# A nanobody against a ribonuclease P protein

The starting design is a 124-residue nanobody set against the C-terminal end and neighbouring surface of its target, the ribonuclease P protein component from Pseudomonadota. All structures and binding effects described here are computed, not measured. Numbering runs sequentially along each chain rather than by an antibody scheme.

Target: MAPARHGLSKSLRLLAPRDFAAVMKHGLRSRDEYFSIAARPNGLGHARLGLAISRRAAAAAVTRNRLKRQVRESFRHMRNGLASVDLVVMAQPAAAHAPGEQLRASLNRHWERITKQCRESSFH

Starting design: QVQLQESGGGLVQAGGSLRLSCTVSGRISGFSSLGWFRQAAGKGREFVAAMELWNGNTYHTDSVKGRFTISKDSAKNTMYLQMNSLKPEDTAVYYCAHRKNGPISSNGGNYDNWGQGTQVTVSS

Computed backbone of the complex, before any changes:
């Protein structure tokens, strides 16, 4: 089956404003030159994605849509490793002109950092 | 496999203080919450206080707010409940509980692992 335009079912999207706000206020932050990601456990057994790609990060709508597609595709490939986490992805201005390979590498590093929080380890 | 062991319970006069400890052994995730519940004789288990490990956020039920303080010492793999200004109504078996990859919940059914409990008895 060909992928849908946005590529994510409604259950994988962070839609409720209260849930979005909780991630932004209480989430663990991971930042690099291209993206800032807030992550919070949700207790649902699956991950959910929210996007906050502003005109400040990318003025042209076509550029914002390209960034959204890159983030959604990266999330789709990695979501099983993210388990029960709500995520909000914000783009930095540098992402607007970055090649797709650099964007994907950045997102993968973020997913790895967040996945480590889901893994069991010693209490400290 | 995570294991939880409470200690520090006992008999104390009204107005007194106790500090409960919950020693955590085994592996837990960085997105875990740890909580305290209590059960008075003949009553259901009720939420007392909890903390989110990834952000340090805490919540105390209204009846103990200002009197009880939840804290942790990661070097000792231990969570504490400092109980001040104790009242006879605080008499109960106190349990610590662990929720993997989830935020604080007042619903005991959302917790994955439980300690054996420690008795606190407050006499007038």
């Amino acid at each position: 089956m060909a992928p849908a335009r946005h590529g994510l079912s409604k259950s994988l999207r962070l839609l409720a404003p209260r849930d979005f706000a909780a991630v932004m206020k209480h989430g663990l932050r991971s930042r690099d030159e291209y993206f800032s990601i807030a992550a919070r456990p949700n207790g649902l057994g699956h991950a959910r994605l929210g996007l906050a790609i502003s005109r400040r990060a990318a003025a042209a709508a076509v550029t914002r849509n390209r960034l959204k597609r890159q983030v959604r595709e990266s999330f789709r490939h990695m979501r099983n490793g993210l388990a029960s986490v709500d995520l909000v992805v914000m783009a930095q201005p540098a992402a607007a002109h970055a090649p797709g390979e650099q964007l994907r590498a950045s997102l993968n590093r973020h997913w790895e950092r967040i996945t480590k929080q889901c893994r069991e380890s010693s209490f400290h | 496999q995570v294991q939880l062991q409470e200690s520090g319970g006992g008999l104390v006069q009204a107005g007194g203080s106790l500090r409960l400890s919950c020693t955590v052994s085994g592996r837990i995730s960085g997105f875990s919450s740890l909580g305290w519940f209590r059960q008075a004789a003949g009553k259901g288990r009720e939420f007392v206080a909890a903390m989110e490990l990834w952000n340090g956020n805490t919540y105390h039920t209204d009846s103990v707010k200002g009197r009880f303080t939840i804290s942790k010492d990661s070097a000792k793999n231990t969570m504490y409940l400092q109980m001040n200004s104790l009242k006879p109504e605080d008499t109960a078996v106190y349990y610590c509980a662990h929720r993997k990859n989830g935020p604080i919940s007042s619903n005991g059914g959302n917790y994955d692992n439980w300690g054996q409990g420690t008795q606190v008895t407050v006499s007038s």

The binder's CDR1 loop makes backbone hydrogen bonds to target Gln117 and Ser121, while its Phe31 nestles among target Leu28, Ala39, Pro41, Val85, Gln117 and Cys118. Binder Val24, Ile28, Leu34, Leu53 and Asn77 surround target Phe123. Salt bridges join binder Glu52 to target Arg40 and binder Lys100 to target Glu120. Each candidate is made from the best design so far, the incumbent, and compared with it.

## CDR1 at the end of the target helix

Next to the starting design, the Phe31→Asp variant is predicted to bind about equally well. Aspartate keeps contact with target Pro41 and Cys118 but gives up the ring's other packing, and the backbone bond moves from target Gln117 to Cys118. New contacts, including a backbone bond from binder Gly30 to target Cys118, may compensate. The replacement is not kept.

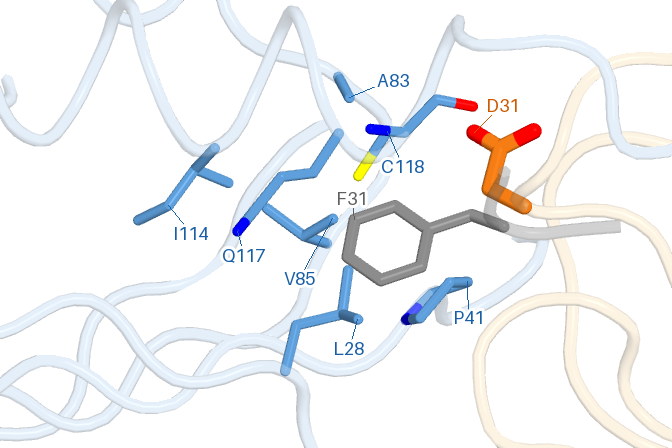
Phe31→Asp near target Leu28, Pro41 and Cys118, with the old side chain gray, the new one orange and target residues blue. Throughout, dashed lines are the polar contacts of just the one model drawn; the text follows the consensus of the predictions, so the two can differ.

The Gly30→Ser variant is predicted to associate more readily and becomes the incumbent. Serine keeps the backbone bond to target Gln117 and adds packing against it, while binder Ser74 and Asn101 gain hydrogen bonds to the backbones of target His124 and Gly43, respectively. A small side chain in place of flexible glycine may steady the loop.

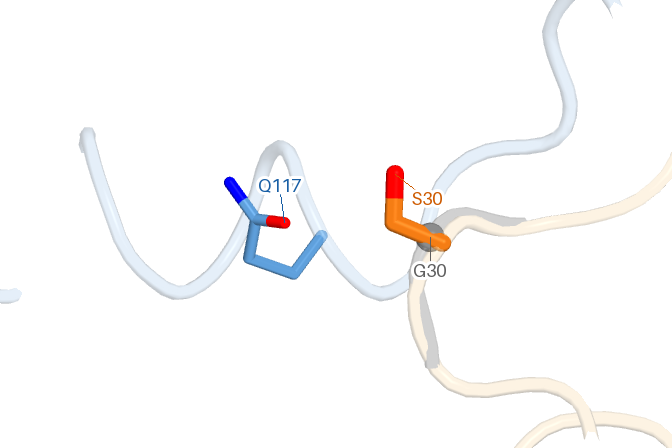
Gly30→Ser beside target Gln117.

The Ser29→Asn variant is expected to bind less strongly and is set aside. Asparagine adds a hydrogen bond to the target Cys118 backbone and touches target Arg119. However, binder Asn101 loses its hold on Cys118, and binder Lys100 its packing against target Glu120. The two asparagines may compete for one partner.

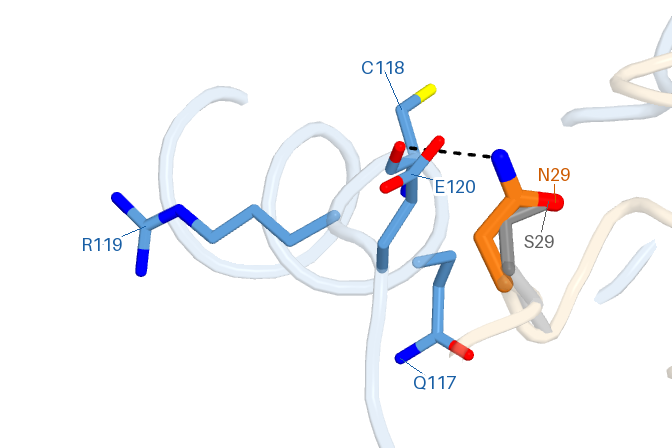
Ser29→Asn beside target Cys118, Arg119 and Glu120.

## The surfaces around target Phe123 and Pro41

With Ile28→Pro, Phe31→Met and Leu34→His, the candidate ranks far below the incumbent in predicted binding and is dropped. No reliable pose emerges. Binder Ile28 and Leu34 normally flank target Phe123; proline removes a backbone NH and histidine adds polarity, but neither effect can be separated from the loss of binder Phe31.

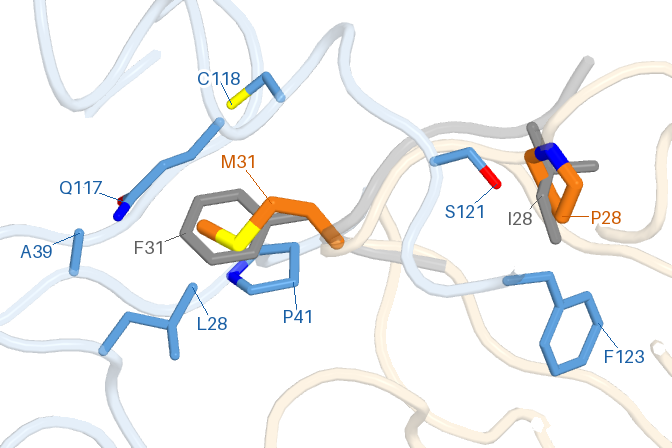
Phe31→Met and Ile28→Pro with target Pro41, Ser121 and Phe123.

For the variant carrying Leu53→Gln, Asn101→Ile and Gly102→Leu, modelled binding deteriorates sharply, and the incumbent stays. The variant's placement is uncertain. It puts a polar group by target Phe123, removes an amide bonded to target Cys118 and adds bulk near target Pro41 and Gly43; any of these could be responsible.

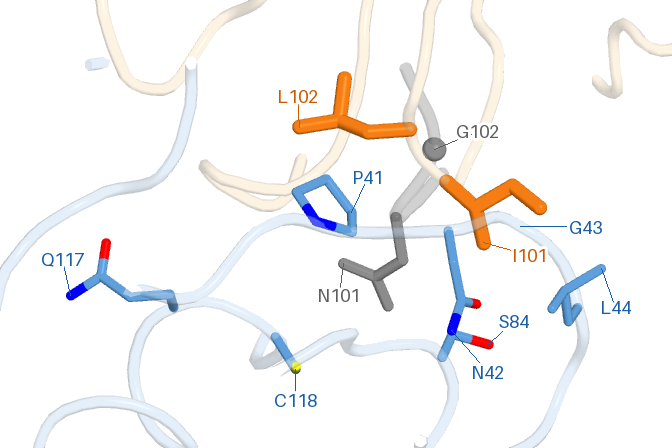
Asn101→Ile and Gly102→Leu laid onto the incumbent's pose, near target Pro41, Gly43 and Cys118.

Phe31→Tyr yields a much looser predicted binder and is rejected. With no dependable pose, the cause is an inference: the largely nonpolar site formed by target Leu28, Ala39, Pro41 and Val85 may lack room for a hydroxyl at the ring's tip.

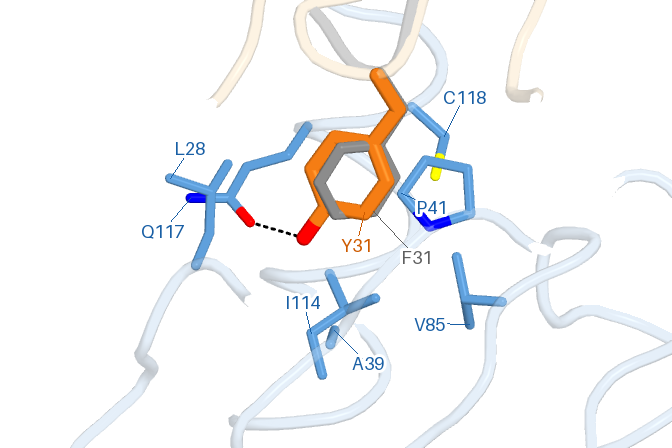
Phe31→Tyr among target Leu28, Ala39, Pro41 and Val85.

## Polar contacts and the rim

Next to the incumbent, the Ser30→Thr variant is predicted to bind about equally well. Threonine preserves serine's contacts with target Gln117 and adds a hydrogen bond to it, and binder Trp54 gains packing against target Arg40. The added contacts bring no clear benefit, so serine stays.

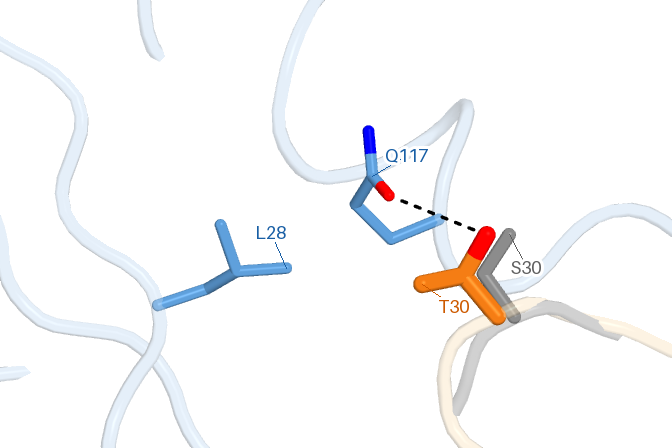
Ser30→Thr with target Leu28 and Gln117.

The Lys100→Tyr variant is expected to associate less readily and is not kept. Lysine lies against target Glu120 and pairs with its charge, whereas neutral tyrosine finds no lasting partner. The missing salt bridge is the likely cost.

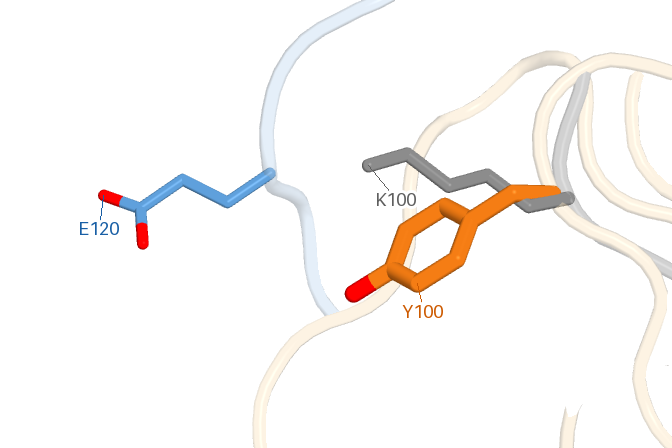
Lys100→Tyr near target Glu120.

The Pro103→Ile variant is predicted to bind less strongly, so proline remains. Packing moves from target Asn42 to Arg40, and the salt bridge between that arginine and binder Glu52 disappears, along with hydrogen bonds from binder Phe31 and Ser74. Proline's ring may hold CDR3 in a shape compatible with these contacts.

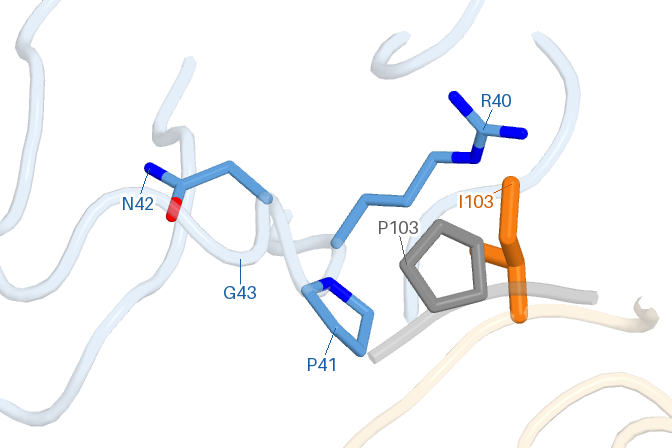
Pro103→Ile beside target Arg40 and Asn42.

With Ser29→Tyr, Leu53→Asn and Lys100→Tyr, the candidate falls far below the incumbent in computed binding and is discarded. It has no trustworthy pose. Lys100→Tyr is already unfavorable alone, and added bulk near target Cys118 or polarity near target Phe123 may compound the loss.

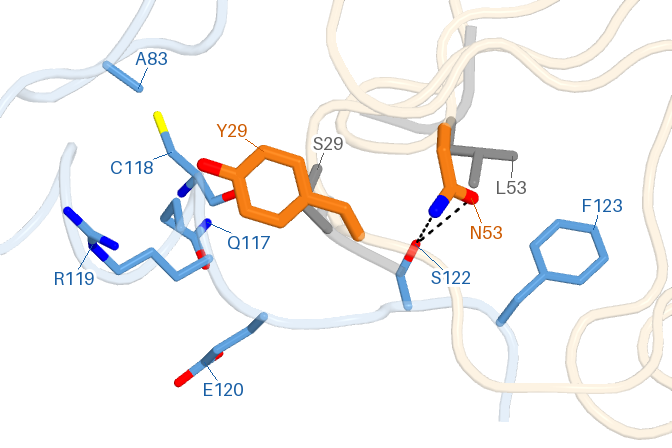
Ser29→Tyr and Leu53→Asn with target Cys118, Arg119 and Phe123.

For the Ser106→Arg variant, predicted binding is essentially unchanged. Neither side chain makes a persistent contact with the target, so the new charge apparently has nothing to act on. Serine is retained.

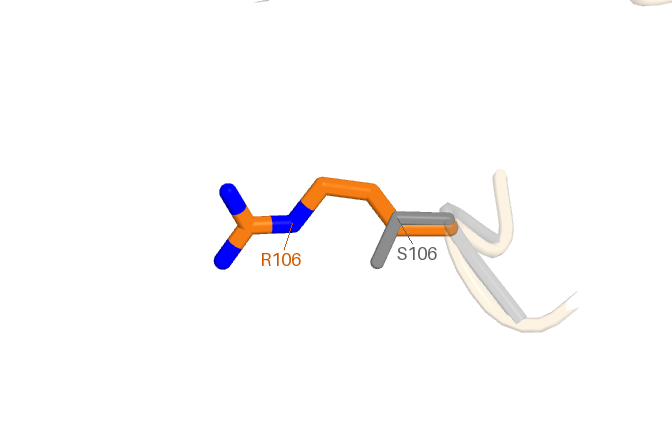
Ser106→Arg, with no target residue close enough to draw.

## Anchors in CDR1 and CDR2

Combining Ile28→Asn, Phe31→Tyr and Asn55→Thr gives a far looser predicted binder, which is dropped. It cannot be placed with confidence. The tyrosine, very damaging alone, could suffice, so little is learned about binder Ile28 against target Phe123 or the bond from binder Asn55 to the target His26 backbone.

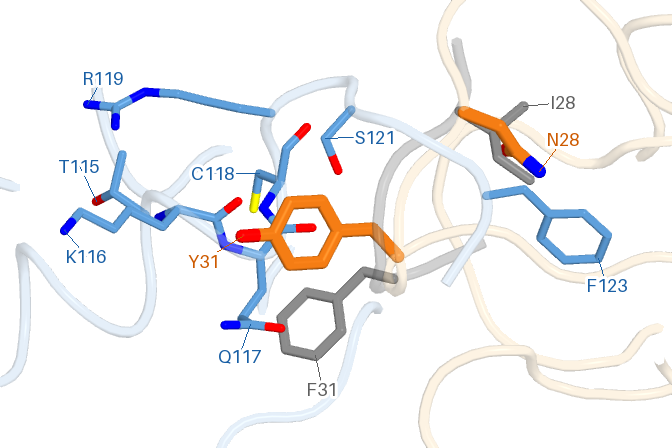
Phe31→Tyr and Ile28→Asn laid onto the incumbent's pose, near target Gln117, Cys118 and Phe123.

Next to the incumbent, the Glu52→Ile variant is predicted to bind far worse and is rejected. No convincing pose is found. Isoleucine cannot replace glutamate's salt bridge with target Arg40, which suggests that this charge pair anchors CDR2.

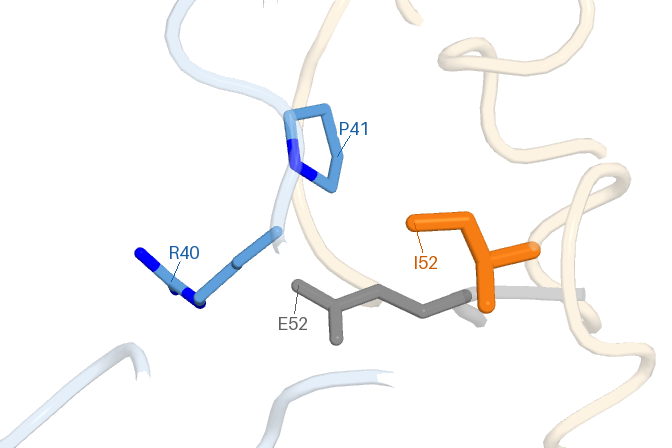
Glu52→Ile beside target Arg40 and Pro41.

The Phe31→Asp variant, now made with binder Ser30 present, is predicted to associate more readily and becomes the incumbent. Aspartate again trades broad packing for contact with target Pro41 and Cys118 and a backbone bond to the latter. Binder Ile28 shifts its backbone bond from target Ser121 to Ser122 and releases target Phe123. Binder Arg27 bonds to the backbone of target Arg119, which binder Ser29 now touches. Since the same replacement is neutral alongside binder Gly30, serine may help CDR1 settle into this new alignment.

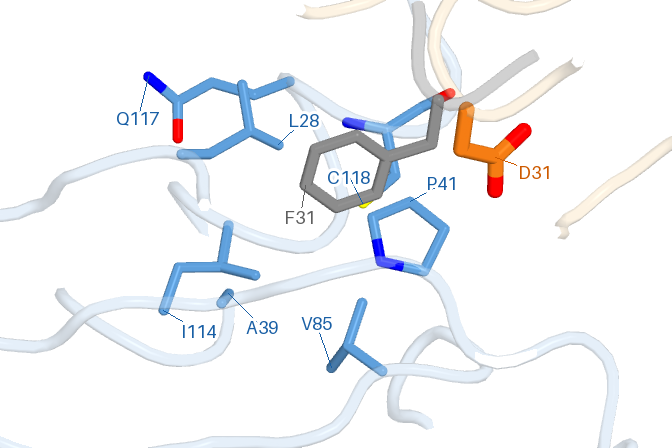
Phe31→Asp among target Pro41, Gln117 and Cys118.

## CDR3 and the loop edges

The Gly102→Met variant is expected to bind much less strongly and is not kept. Glycine grazes target Pro41, Asn42 and Gly43, whereas methionine holds no stable contact and the binder shifts. Binder Arg27 loses its bond to target Arg119, and binder Ile28 pairs with target Phe123 instead of Ser122. There may be no room for a large side chain here.

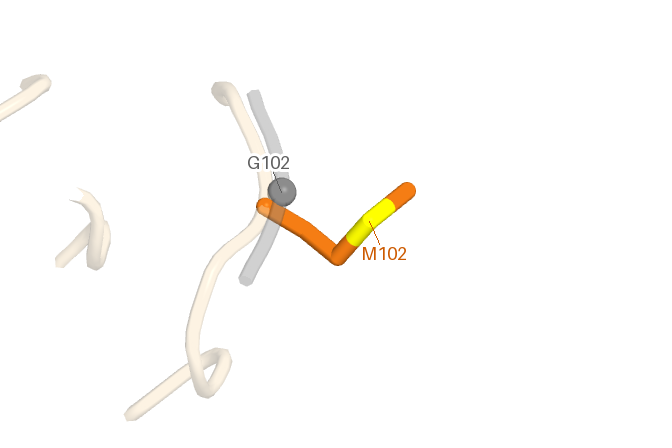
Gly102→Met with the incumbent laid onto the variant's pose and no target residue close enough to draw.

With Ser29→Asn, Asn57→Ala and Ile104→Tyr, the candidate ranks above the incumbent in predicted binding and takes its place. Binder Ile28 regains target Phe123, but the replaced positions behave as before: 29 rests against target Arg119, 57 brushes target His26, and 104 has no regular partner. These contacts do not show which replacement helps. Ser29→Asn, earlier unfavorable alone, here sits in a differently aligned loop.

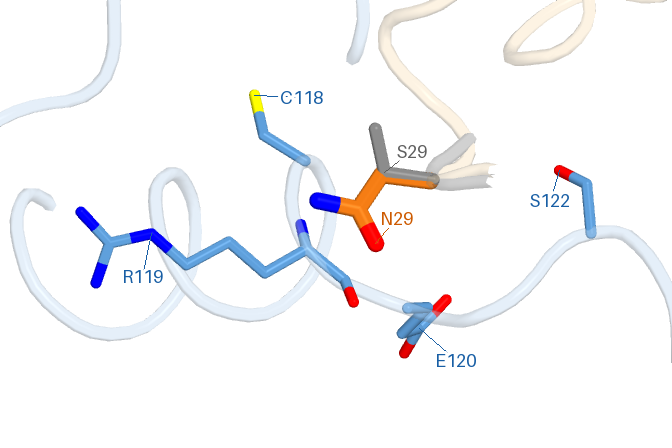
Ser29→Asn near target Cys118, Arg119 and Ser122.

For the Pro103→Thr variant, modelled binding deteriorates steeply, and the incumbent stands. Proline rests against target Asn42, while the variant has no reliable pose. Polar and nonpolar replacements both fare worse, which suggests that proline's backbone constraint is what matters.

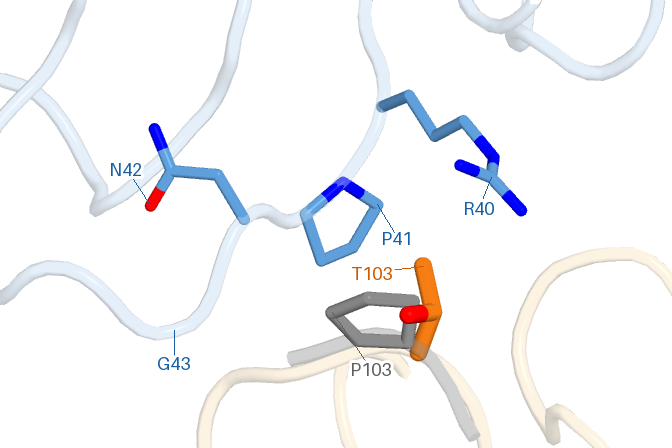
Pro103→Thr beside target Arg40, Pro41 and Asn42.

## What the target asks of a binder

The best design carries Ser29→Asn, Gly30→Ser, Phe31→Asp, Asn57→Ala and Ile104→Tyr. It is predicted to bind far better than the start, with a confidently modelled interface.

Final design: QVQLQESGGGLVQAGGSLRLSCTVSGRINSDSSLGWFRQAAGKGREFVAAMELWNGATYHTDSVKGRFTISKDSAKNTMYLQMNSLKPEDTAVYYCAHRKNGPYSSNGGNYDNWGQGTQVTVSS

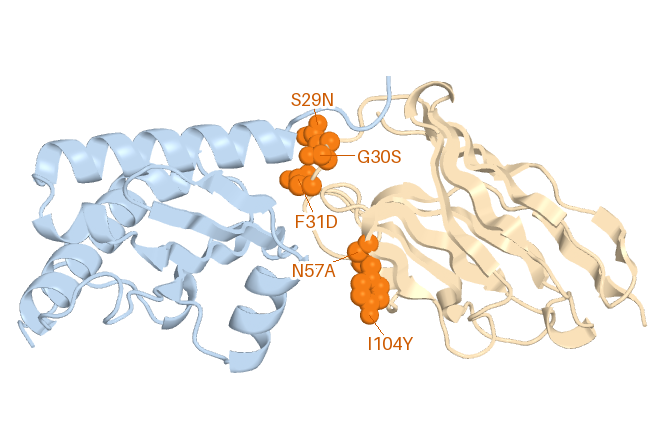
The final complex, with the target pale blue, the binder pale orange and side chains that differ from the start as orange spheres.

The predictions favor a CDR1 that hydrogen-bonds along the target backbone from Gln117 to Ser122, with a small hydroxyl side chain at binder position 30 and, alongside serine there, aspartate at 31. They favor binder Glu52 opposite target Arg40, and a compact binder Gly102 and rigid Pro103 beside target Asn42. Binder Val24, Ile28 and Leu34 give target Phe123 a nonpolar seat, Trp54 and Asn55 bond to the target His26 backbone, and Asn101 bonds to target Gly43, although none of these is tested alone.

The predictions disfavor tyrosine at binder position 31, isoleucine at 52, bulk at 102 and loss of proline at 103. Lysine is preferred to tyrosine at 100, though its salt bridge is absent from the final interface. Throughout, a new contact is best judged together with what it does to its neighbours.